Refining a minibinder against a DUF2505 domain protein

The starting design was a 66-residue minibinder made of two helices, modelled against a DUF2505 domain-containing protein from Actinomycetaceae. Its second helix, rich in phenylalanine and leucine, lay along a largely hydrophobic surface formed by the target's strands and helices. Its acidic first helix ran past the target's lysines and arginines.

Target sequence: MKITSTLTFDATPDQVIAALLSPELAAKRAALAKVDDYTHEVDGSTAVTTVTVPADRLPSKARKFARNGAKATITTKAAGETVTYTVDPHGVPVDVSARLTLEGAGETTTATLEADLNVKIPLIGGTVEKKAAGRVDRLLAKDASLVNAVVAGE

Starting binder sequence: EEAEEEFEEMNEEVEEFVDELESLRGKLSPKIIAAAVRAFFFLNYFAFFFLSALINLKKKLKKKKK

A model of the two together, with the target as the first chain:
């Protein structure tokens, strides 16, 4: 299943790429997700982030299905004006990748996000994909609203 | 606060999905149910993690552009 979205940044493409690879953004991601167990290593234009979510962060009804928690490795690669995300969800039959294509105009950047979700589960994989995509759409709609509120002074 | 609300909504959706799958226990194997719960949690968590980080990045870059 494919998901697309457009984002804007008040920064040049080089500034956006530097921020996307930065340890500072990785730390903010971990704080927002309430995760203490992560690593973030940058080598040139590639960043590798490993995140471990302990079972006690899972909703109580889900814990019995993932008693070891969840772990994922995210690789972020910048090449030219493209940033590619590859996600390796350890022990989960899911393929996730995303690509940001950056186009600069003066001191702003327009980024086109293209994400691919594939759930490799017989019978219900498509149902899982559809429910997850619906969540993404709601998050994107809230993002637009939140950005406007933050810009206005909050 | 906005991130906390989104995180709690994610947890609620995962729990609702678990309830839906458990109502299908007679039609789905336990292995399929477990894989589906893990996949749905992972996709929701990744969406939250990724999108929340992009929102925070937009705020940070805007403040530095003076």
């Amino acid at each position: 299943m494919k998901i697309t979205s457009t984002l804007t940044f008040d920064a040049t493409p080089d500034q956006v790429i530097a921020a996307l690879l930065s340890p500072e953004l990785a730390a903010k991601r971990a704080a927002l997700a309430k995760v203490d167990d992560y690593t973030h290593e940058v080598d040139g234009s590639t960043a590798v982030t490993t995140v471990t979510v302990p079972a006690d962060r899972l909703p109580s009804k889900a814990r019995k299905f993932a008693r070891n928690g969840a772990k994922a490795t995210i690789t972020t690669k910048a090449a030219g004006e493209t940033v590619t995300y590859t996600v390796d969800p350890h022990g989960v039959p899911v393929d996730v990748s995303a690509r940001l294509t950056l186009e600069g105009a003066g001191e702003t950047t327009t980024a086109t996000l293209e994400a691919d979700l594939n759930v490799k589960i017989p019978l219900i994989g498509g149902t899982v994909e559809k429910k997850a995509a619906g969540r993404v759409d709601r998050l994107l709609a809230k993002d637009a609203s939140l950005v406007n509120a933050v810009v206005a002074g909050e | 606060e906005e991130a906390e609300e989104e995180f709690e909504e994610m947890n609620e959706e995962v729990e609702e999905f678990v309830d839906e799958l458990e109502s299908l226990r007679g039609k789905l194997s336990p292995k399929i149910i477990a894989a589906a719960v893990r996949a749905f949690f992972f996709l929701n968590y990744f969406a939250f993690f990724f999108l929340s980080a992009l929102i925070n990045l937009k705020k940070k870059l805007k403040k530095k552009k003076k």

All structures and binding effects described here were computed, not measured in a laboratory. Each step made substitutions in the reference, the best binder up to that point, and was judged against it.

The first step changed glutamate 2 to glutamine, tyrosine 45 to phenylalanine and lysine 65 to leucine, and its predicted effect on binding was neutral. Without the hydroxyl, the binder's Phe45 still touched the target's Ala33 and Val53 and also reached Val35 and Val51, a nonpolar patch suited to either ring. The other two positions scarcely met the target. The starting design remained the reference.

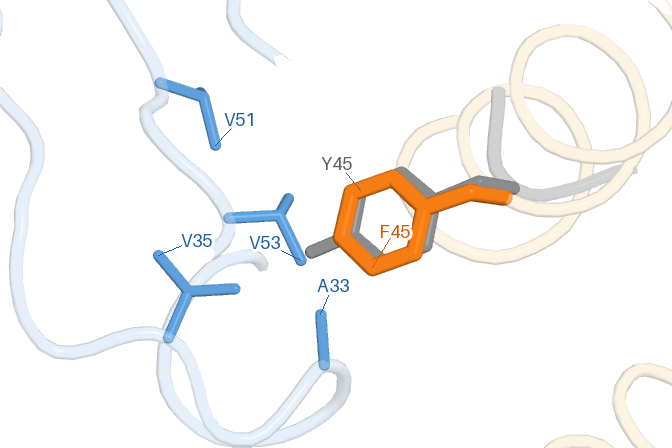
Tyrosine 45 to phenylalanine near the target's Ala33, Val35, Val51 and Val53, with the old side chain gray, the new one orange and target residues blue. In every panel, a dashed line is a polar contact in that particular model; a bond that most other predictions lack is treated as absent in the text.

Carrying glutamate 13 to aspartate, isoleucine 55 to leucine and asparagine 56 to tyrosine, the binder was predicted to match the reference, which stayed in place. Asp13, though shorter, kept the salt bridges to the target's Arg135 and Arg138. Leu55 rested on the target's Asp143 as isoleucine had, and Tyr56 reached the target's Lys28 without evident benefit.

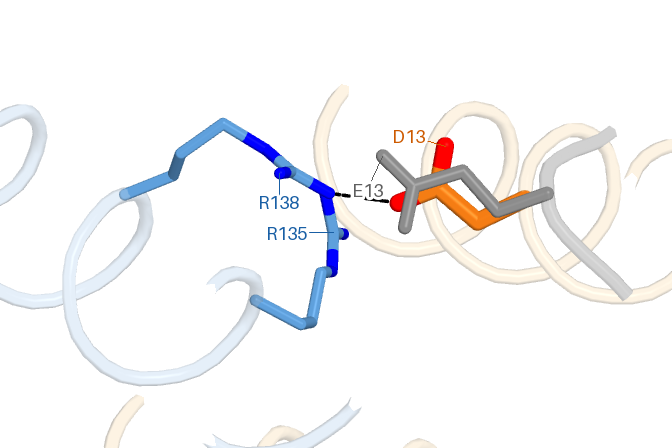
Glutamate 13 to aspartate, with the target's Arg135 and Arg138.

Swapping alanine 34 to lysine left an about equally good binder in the model, and the change was not kept. Both side chains lay against the target's Phe65, suggesting that the carbon stem of lysine could stand in for alanine's methyl group.

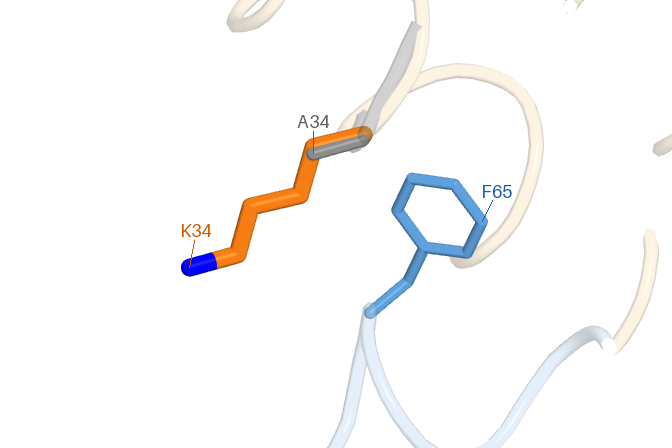
Alanine 34 to lysine beside the target's Phe65.

For glutamate 2 to aspartate, asparagine 11 to tyrosine and lysine 66 to glutamine, the prediction was that binding went up. Asn11 had touched only the target's Pro59, whereas Tyr11 also covered Leu58 and hydrogen bonded to the backbone of Arg57. Tyrosine offers both a broad ring and a polar tip, and since positions 2 and 66 made no lasting contact, it was the likeliest contributor, though it was not tested alone. This design became the reference.

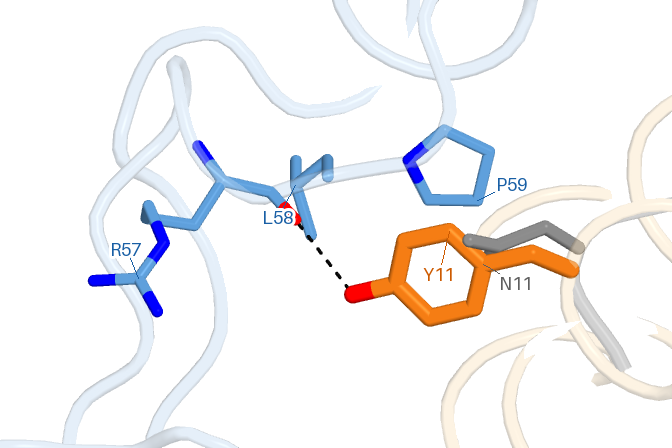
Asparagine 11 to tyrosine, with the target's Arg57, Leu58 and Pro59.

The variant with valine 14 to methionine, glutamate 22 to asparagine and lysine 62 to serine lost predicted affinity and was dropped. Met14 stayed on the target's Pro59, and Ser62 traded contact with the target's Val150 for a hydrogen bond to Asp10. Uncharged Asn22 gave up the salt bridge to the target's Lys64, while the binder's Glu15 lost its hydrogen bonds to the target's Ser60 and Lys61. These polar losses may have been the cost.

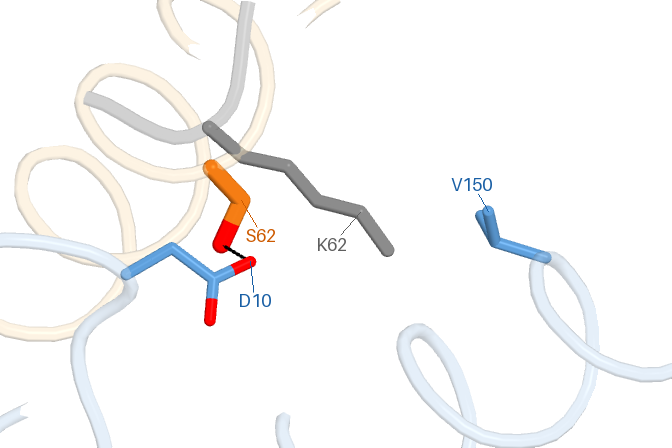
Lysine 62 to serine near the target's Asp10 and Val150.

The computed effect of valine 14 to tryptophan, aspartate 19 to serine and phenylalanine 41 to alanine was a large reduction in binding, and they were discarded. No reliable bound arrangement emerged, so only the old contacts offered clues. Val14 had sat on the target's Pro59, Asp19 had paired with its Lys61, and Phe41 had covered its Leu58, Pro59 and Ala70. Added bulk, lost charge and a missing ring could each have unsettled this loop.

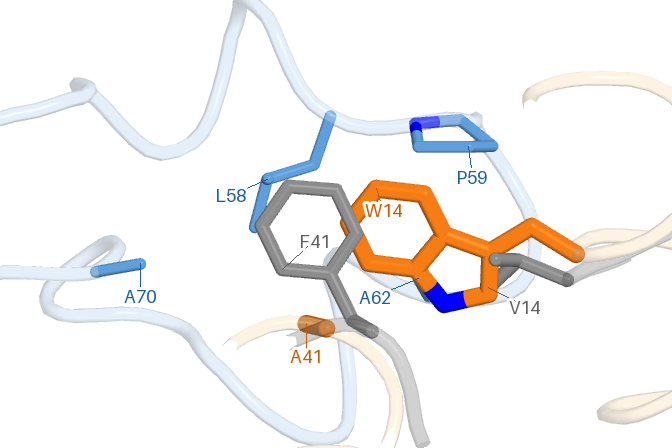
Valine 14 to tryptophan and phenylalanine 41 to alanine, with the target's Leu58, Pro59, Ala62 and Ala70.

Changing glutamate 15 to glutamine, phenylalanine 50 to arginine and leucine 57 to methionine was predicted to be unfavorable, so the reference stood. Gln15 preserved its hydrogen bonds, while Met57 lost the target's Ala19 and Leu20. Phe50 had nestled against the target's Tyr85 and Leu113. Arg50 hydrogen bonded to that tyrosine but brought a positive charge close to the target's Arg29, a plausible source of repulsion.

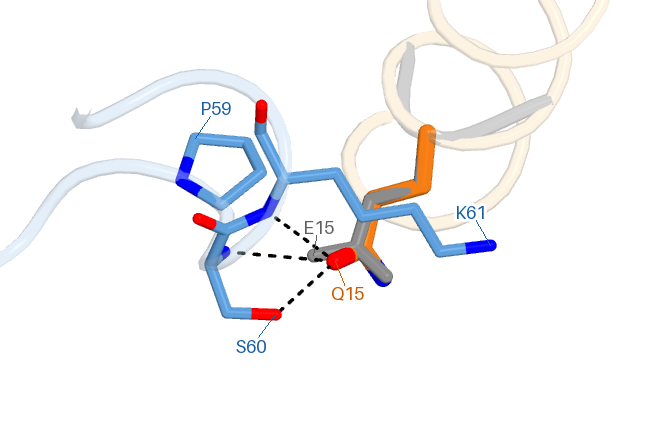
Glutamate 15 to glutamine, with the target's Pro59, Ser60 and Lys61.

With leucine 61 to isoleucine, the modelled interaction was about as strong as that of the reference, which was retained. Contact shifted from the target's Ala11 to the adjacent Asp10, and this spot near the binder's end appeared to accept either shape.

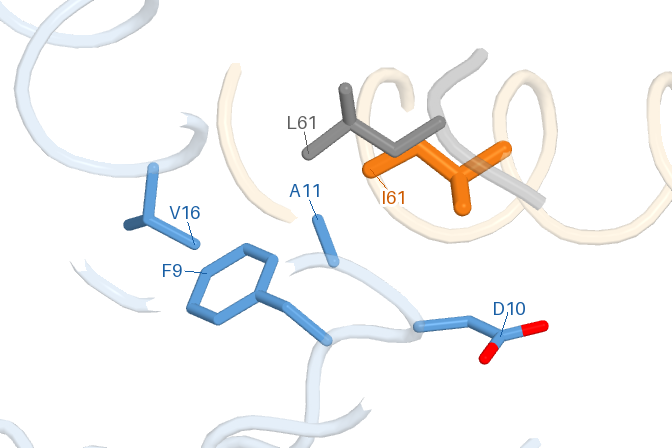
Leucine 61 to isoleucine near the target's Phe9, Asp10, Ala11 and Val16.

Exchanging leucine 57 to isoleucine also left predicted binding about the same, and leucine stayed. Leu57 had touched the target's Phe9, Ala19, Leu20 and Leu25, yet Ile57 held no consistent contact. The contacts did not explain why that loss cost so little.

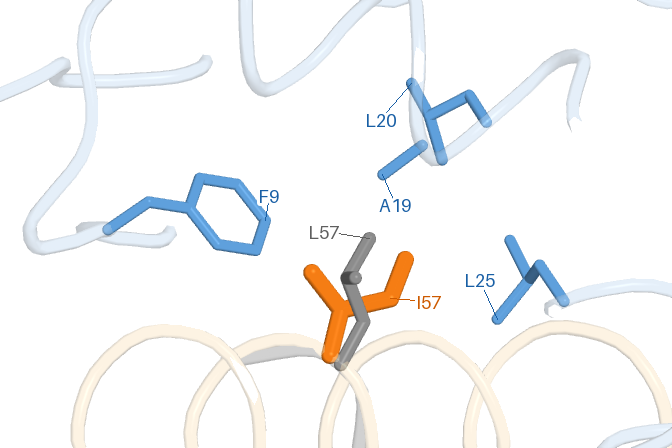
Leucine 57 to isoleucine, with the target's Phe9, Ala19, Leu20 and Leu25.

For valine 14 to methionine, leucine 43 to isoleucine and phenylalanine 50 to isoleucine, computed binding was sharply down, and none was kept. Met14 again lay on the target's Pro59, and Ile43 retained the target's Leu117 and Ala132 while adding Val94. Ile50, however, lost the target's Leu113 and only grazed Tyr85. The short, branched side chain may have underfilled the ring's space, although the other substitutions could have contributed.

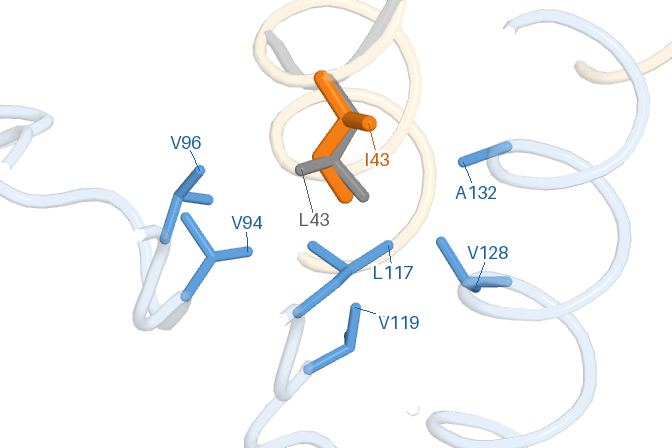
Leucine 43 to isoleucine among the target's Val94, Val96, Leu117, Val119, Val128 and Ala132.

The variant with glutamate 15 to tryptophan, valine 18 to alanine and alanine 34 to tryptophan lost much of its predicted affinity and was set aside. The model could not place it on the target with confidence. Glu15 had hydrogen bonded to the target's Ser60 and Lys61, Val18 had touched its Lys61 and Ala62, and Ala34 its Phe65. Every change thus fell along one short target segment, which may not have tolerated so much reshaping.

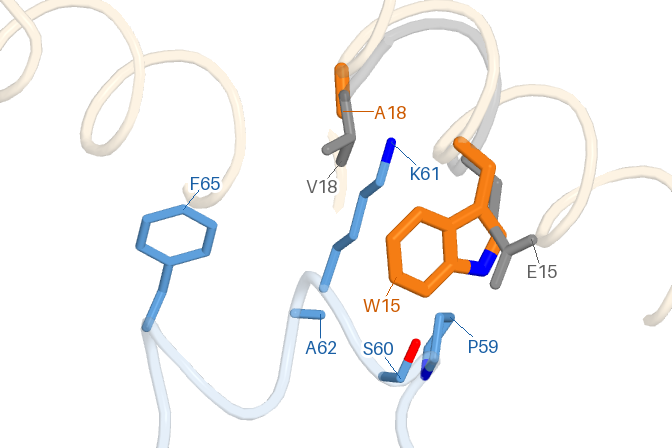
Glutamate 15 to tryptophan and valine 18 to alanine, with the target's Pro59, Ser60, Lys61, Ala62 and Phe65.

The effect of alanine 53 to glycine was a large predicted improvement. Ala53 had pressed on the target's Leu25 and Arg29, whereas Gly53 only brushed these and Leu32. Glycine usually destabilizes a helix, and the contacts alone did not account for the gain. One possibility is that the methyl group had been crowding the target, and removing it let the helix settle. This design became the reference.

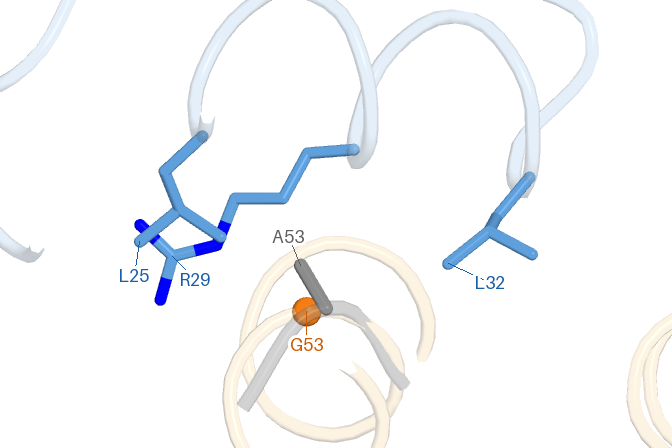
Alanine 53 to glycine, facing the target's Leu25, Arg29 and Leu32.

Changing leucine 43 to arginine was strongly unfavorable for predicted binding, and leucine was retained. Leu43 had sat among the target's Val94, Leu117 and Ala132. Arg43 left Val94 and Ala132, reaching a salt bridge with the target's Asp143 and a hydrogen bond to the backbone of Leu140, while the binder's Glu6 lost its hold on the target's Arg135. The new polar bonds probably could not repay the cost of placing a charge in a hydrophobic site.

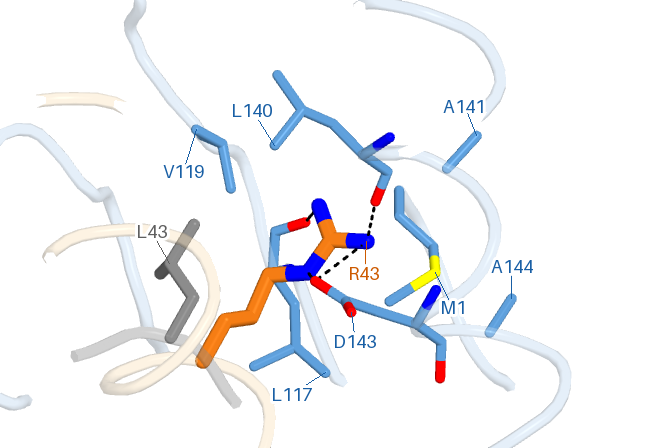
Leucine 43 to arginine, with target residues including Leu117, Val119, Leu140 and Asp143.

Carrying glutamate 15 to aspartate, asparagine 44 to alanine and lysine 62 to arginine, the binder formed a stronger predicted interaction and became the reference. Asp15 kept hydrogen bonds to the target's Ser60 and the backbone of Lys61, losing the one to the Ser60 backbone. Ala44 largely withdrew from the target's Arg135, and position 62 remained marginal. Elsewhere, the binder's Met10 gained contact with Arg135 and its Leu51 with the target's Val136. Alanine may have eased packing or steadied the helix, but no substitution could be credited separately.

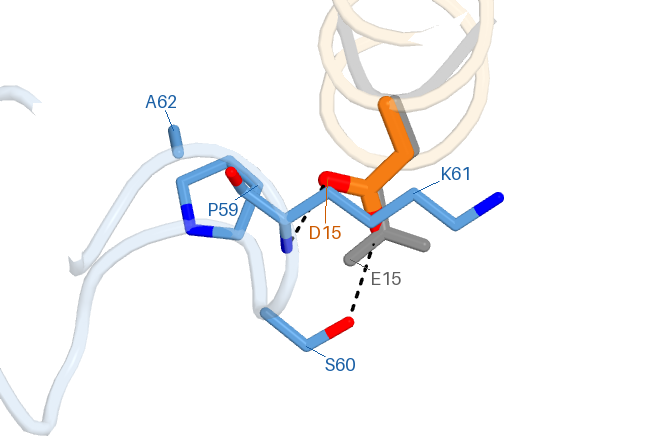
Glutamate 15 to aspartate, with the target's Pro59, Ser60, Lys61 and Ala62.

Swapping in phenylalanine 40 to tyrosine, isoleucine 55 to leucine and asparagine 56 to tyrosine gave a weaker binder in the model, and the set was rejected. Tyr40 added the target's Val128 to its contacts with Lys131 and Ala132, Leu55 stayed on the target's Asp143, and Tyr56 kept the target's Lys28 but lost Leu32. The latter two substitutions had appeared in a neutral step, casting some suspicion on the hydroxyl of Tyr40, though the reference had since changed.

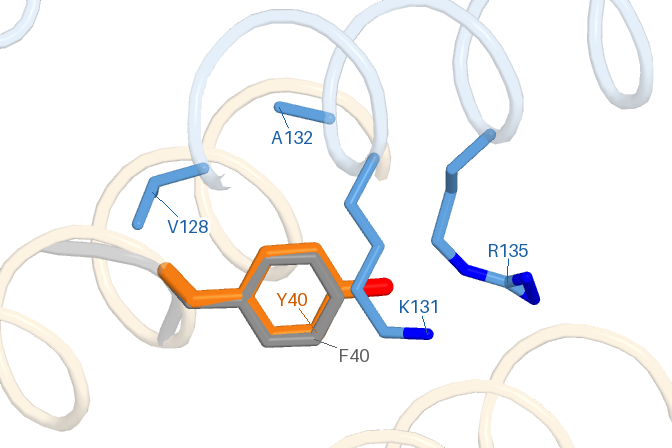
Phenylalanine 40 to tyrosine near the target's Val128, Lys131, Ala132 and Arg135.

For phenylalanine 50 to leucine, predicted binding was down, and phenylalanine stayed. Leu50 kept the target's Tyr85 and a backbone hydrogen bond to Arg29, but exchanged Leu113 for Ile74. The binder's Phe49 also lost its own bond to Arg29. Like arginine and isoleucine before it, leucine missed Leu113, suggesting that this site needed the ring's reach and shape.

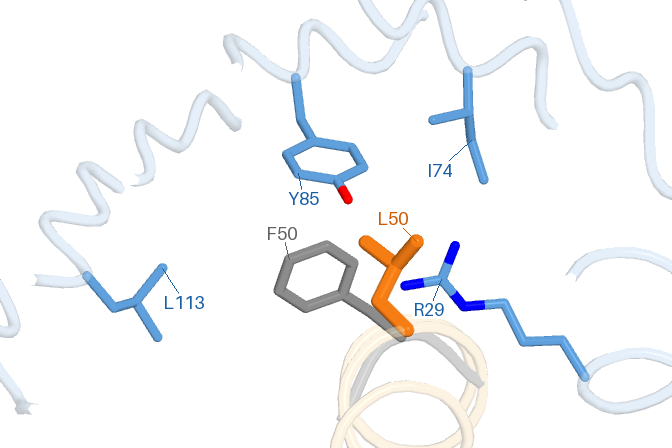
Phenylalanine 50 to leucine, with the target's Arg29, Ile74, Tyr85 and Leu113.

The glutamate 13 to aspartate variant, now tested alone, kept its predicted affinity without displacing the reference. Asp13 held the salt bridge to the target's Arg135 and lost the one to Arg138. In both steps that tried it, the shorter acid appeared sufficient.

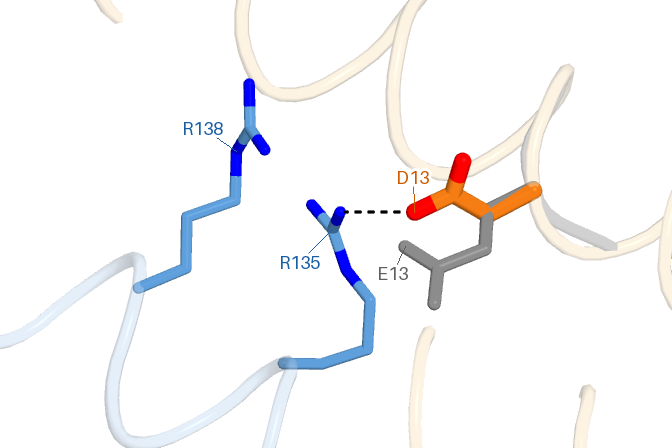
Glutamate 13 to aspartate beside the target's Arg135 and Arg138.

The modelled effect of phenylalanine 7 to glutamate, aspartate 15 to leucine and glutamate 22 to arginine was a large reduction, and the reference was unchanged. Glu7 replaced ring packing on the target's Ala33 and Lys34 with a salt bridge to that lysine. Leu15 could not maintain the hydrogen bonds to the target's Ser60 and Lys61. Arg22 lost the pairing with the target's Lys64 and sat near Lys61, a like charge. Removing two acids from beside this basic segment probably contributed.

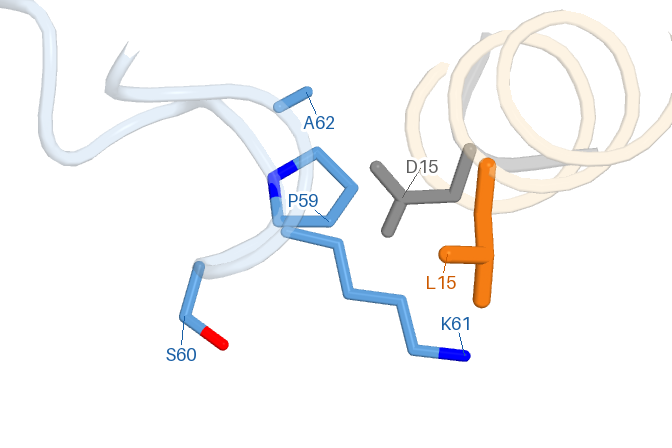
Aspartate 15 to leucine, with the target's Pro59, Ser60, Lys61 and Ala62.

Changing alanine 39 to phenylalanine, phenylalanine 46 to leucine and lysine 58 to arginine was unfavorable in the prediction and was not adopted. Phe39 pressed on the target's Val92, Pro93, Val94, Val119 and Ile121, where alanine had made only light contact. Leu46 moved from the target's Val51 and Ala72 to Ile74, Val87 and Val96. Arg58 kept the salt bridge to the target's Asp143 and added a hydrogen bond to the Thr8 backbone. The binder's Phe42 and Leu43 lost the target's Val92 and Val94 respectively, so the new ring may have displaced existing packing.

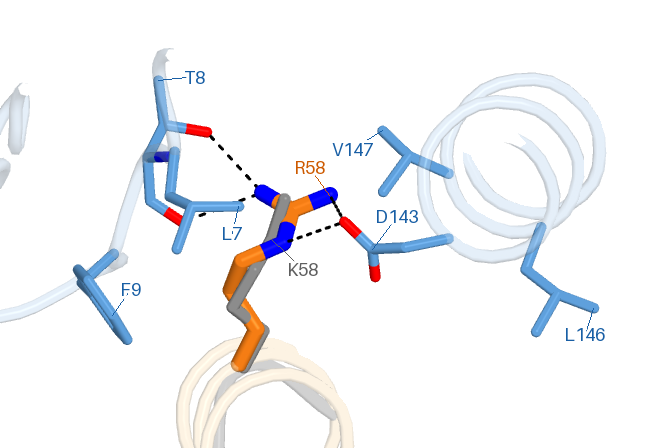
Lysine 58 to arginine, with the target's Leu7, Thr8, Phe9, Asp143, Leu146 and Val147.

The best design overall carried Asp2, Tyr11, Asp15, Ala44, Gly53, Arg62 and Gln66. It was predicted to bind far better than the starting design, with a confidently modelled interface.

Final binder sequence: EDAEEEFEEMYEEVDEFVDELESLRGKLSPKIIAAAVRAFFFLAYFAFFFLSGLINLKKKLRKKKQ

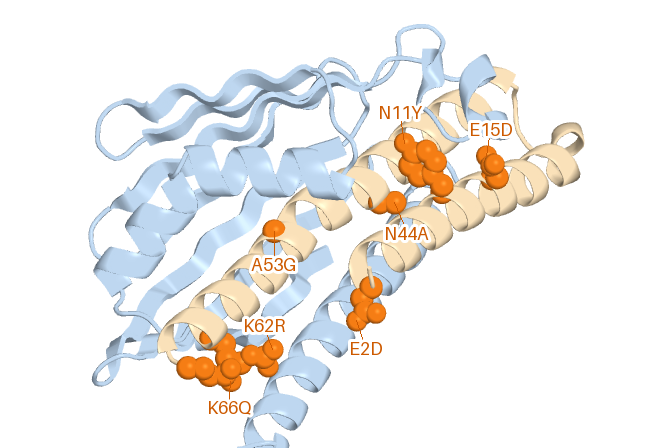
The final complex, with the target pale blue, the binder pale orange and the side chains that differ from the start as orange spheres.

For this target, the predictions favored a hydrophobic second helix, with binder positions 41, 42, 45, 46, 48, 49 and 50 supplying aromatic rings. Single substitutions gave the clearest guidance: phenylalanine at 50 against the target's Tyr85 and Leu113, nonpolar leucine at 43, and glycine at 53 opposite the target's Leu25 and Arg29. On the first helix, combined substitutions pointed to tyrosine at 11, a short acid at 15 for the target's Ser60 and Lys61, and acids at 19 and 22 for its Lys61 and Lys64. Either acid served at 13, facing the target's Arg135.

The predictions argued against a positive charge at binder position 43 and a smaller side chain at 50. Less certainly, they disfavored arginine at 22 or 50 and added bulk at 14, 15 or 39. Extra contacts alone did not reliably improve predicted binding, and the largest gain came from removing a methyl group.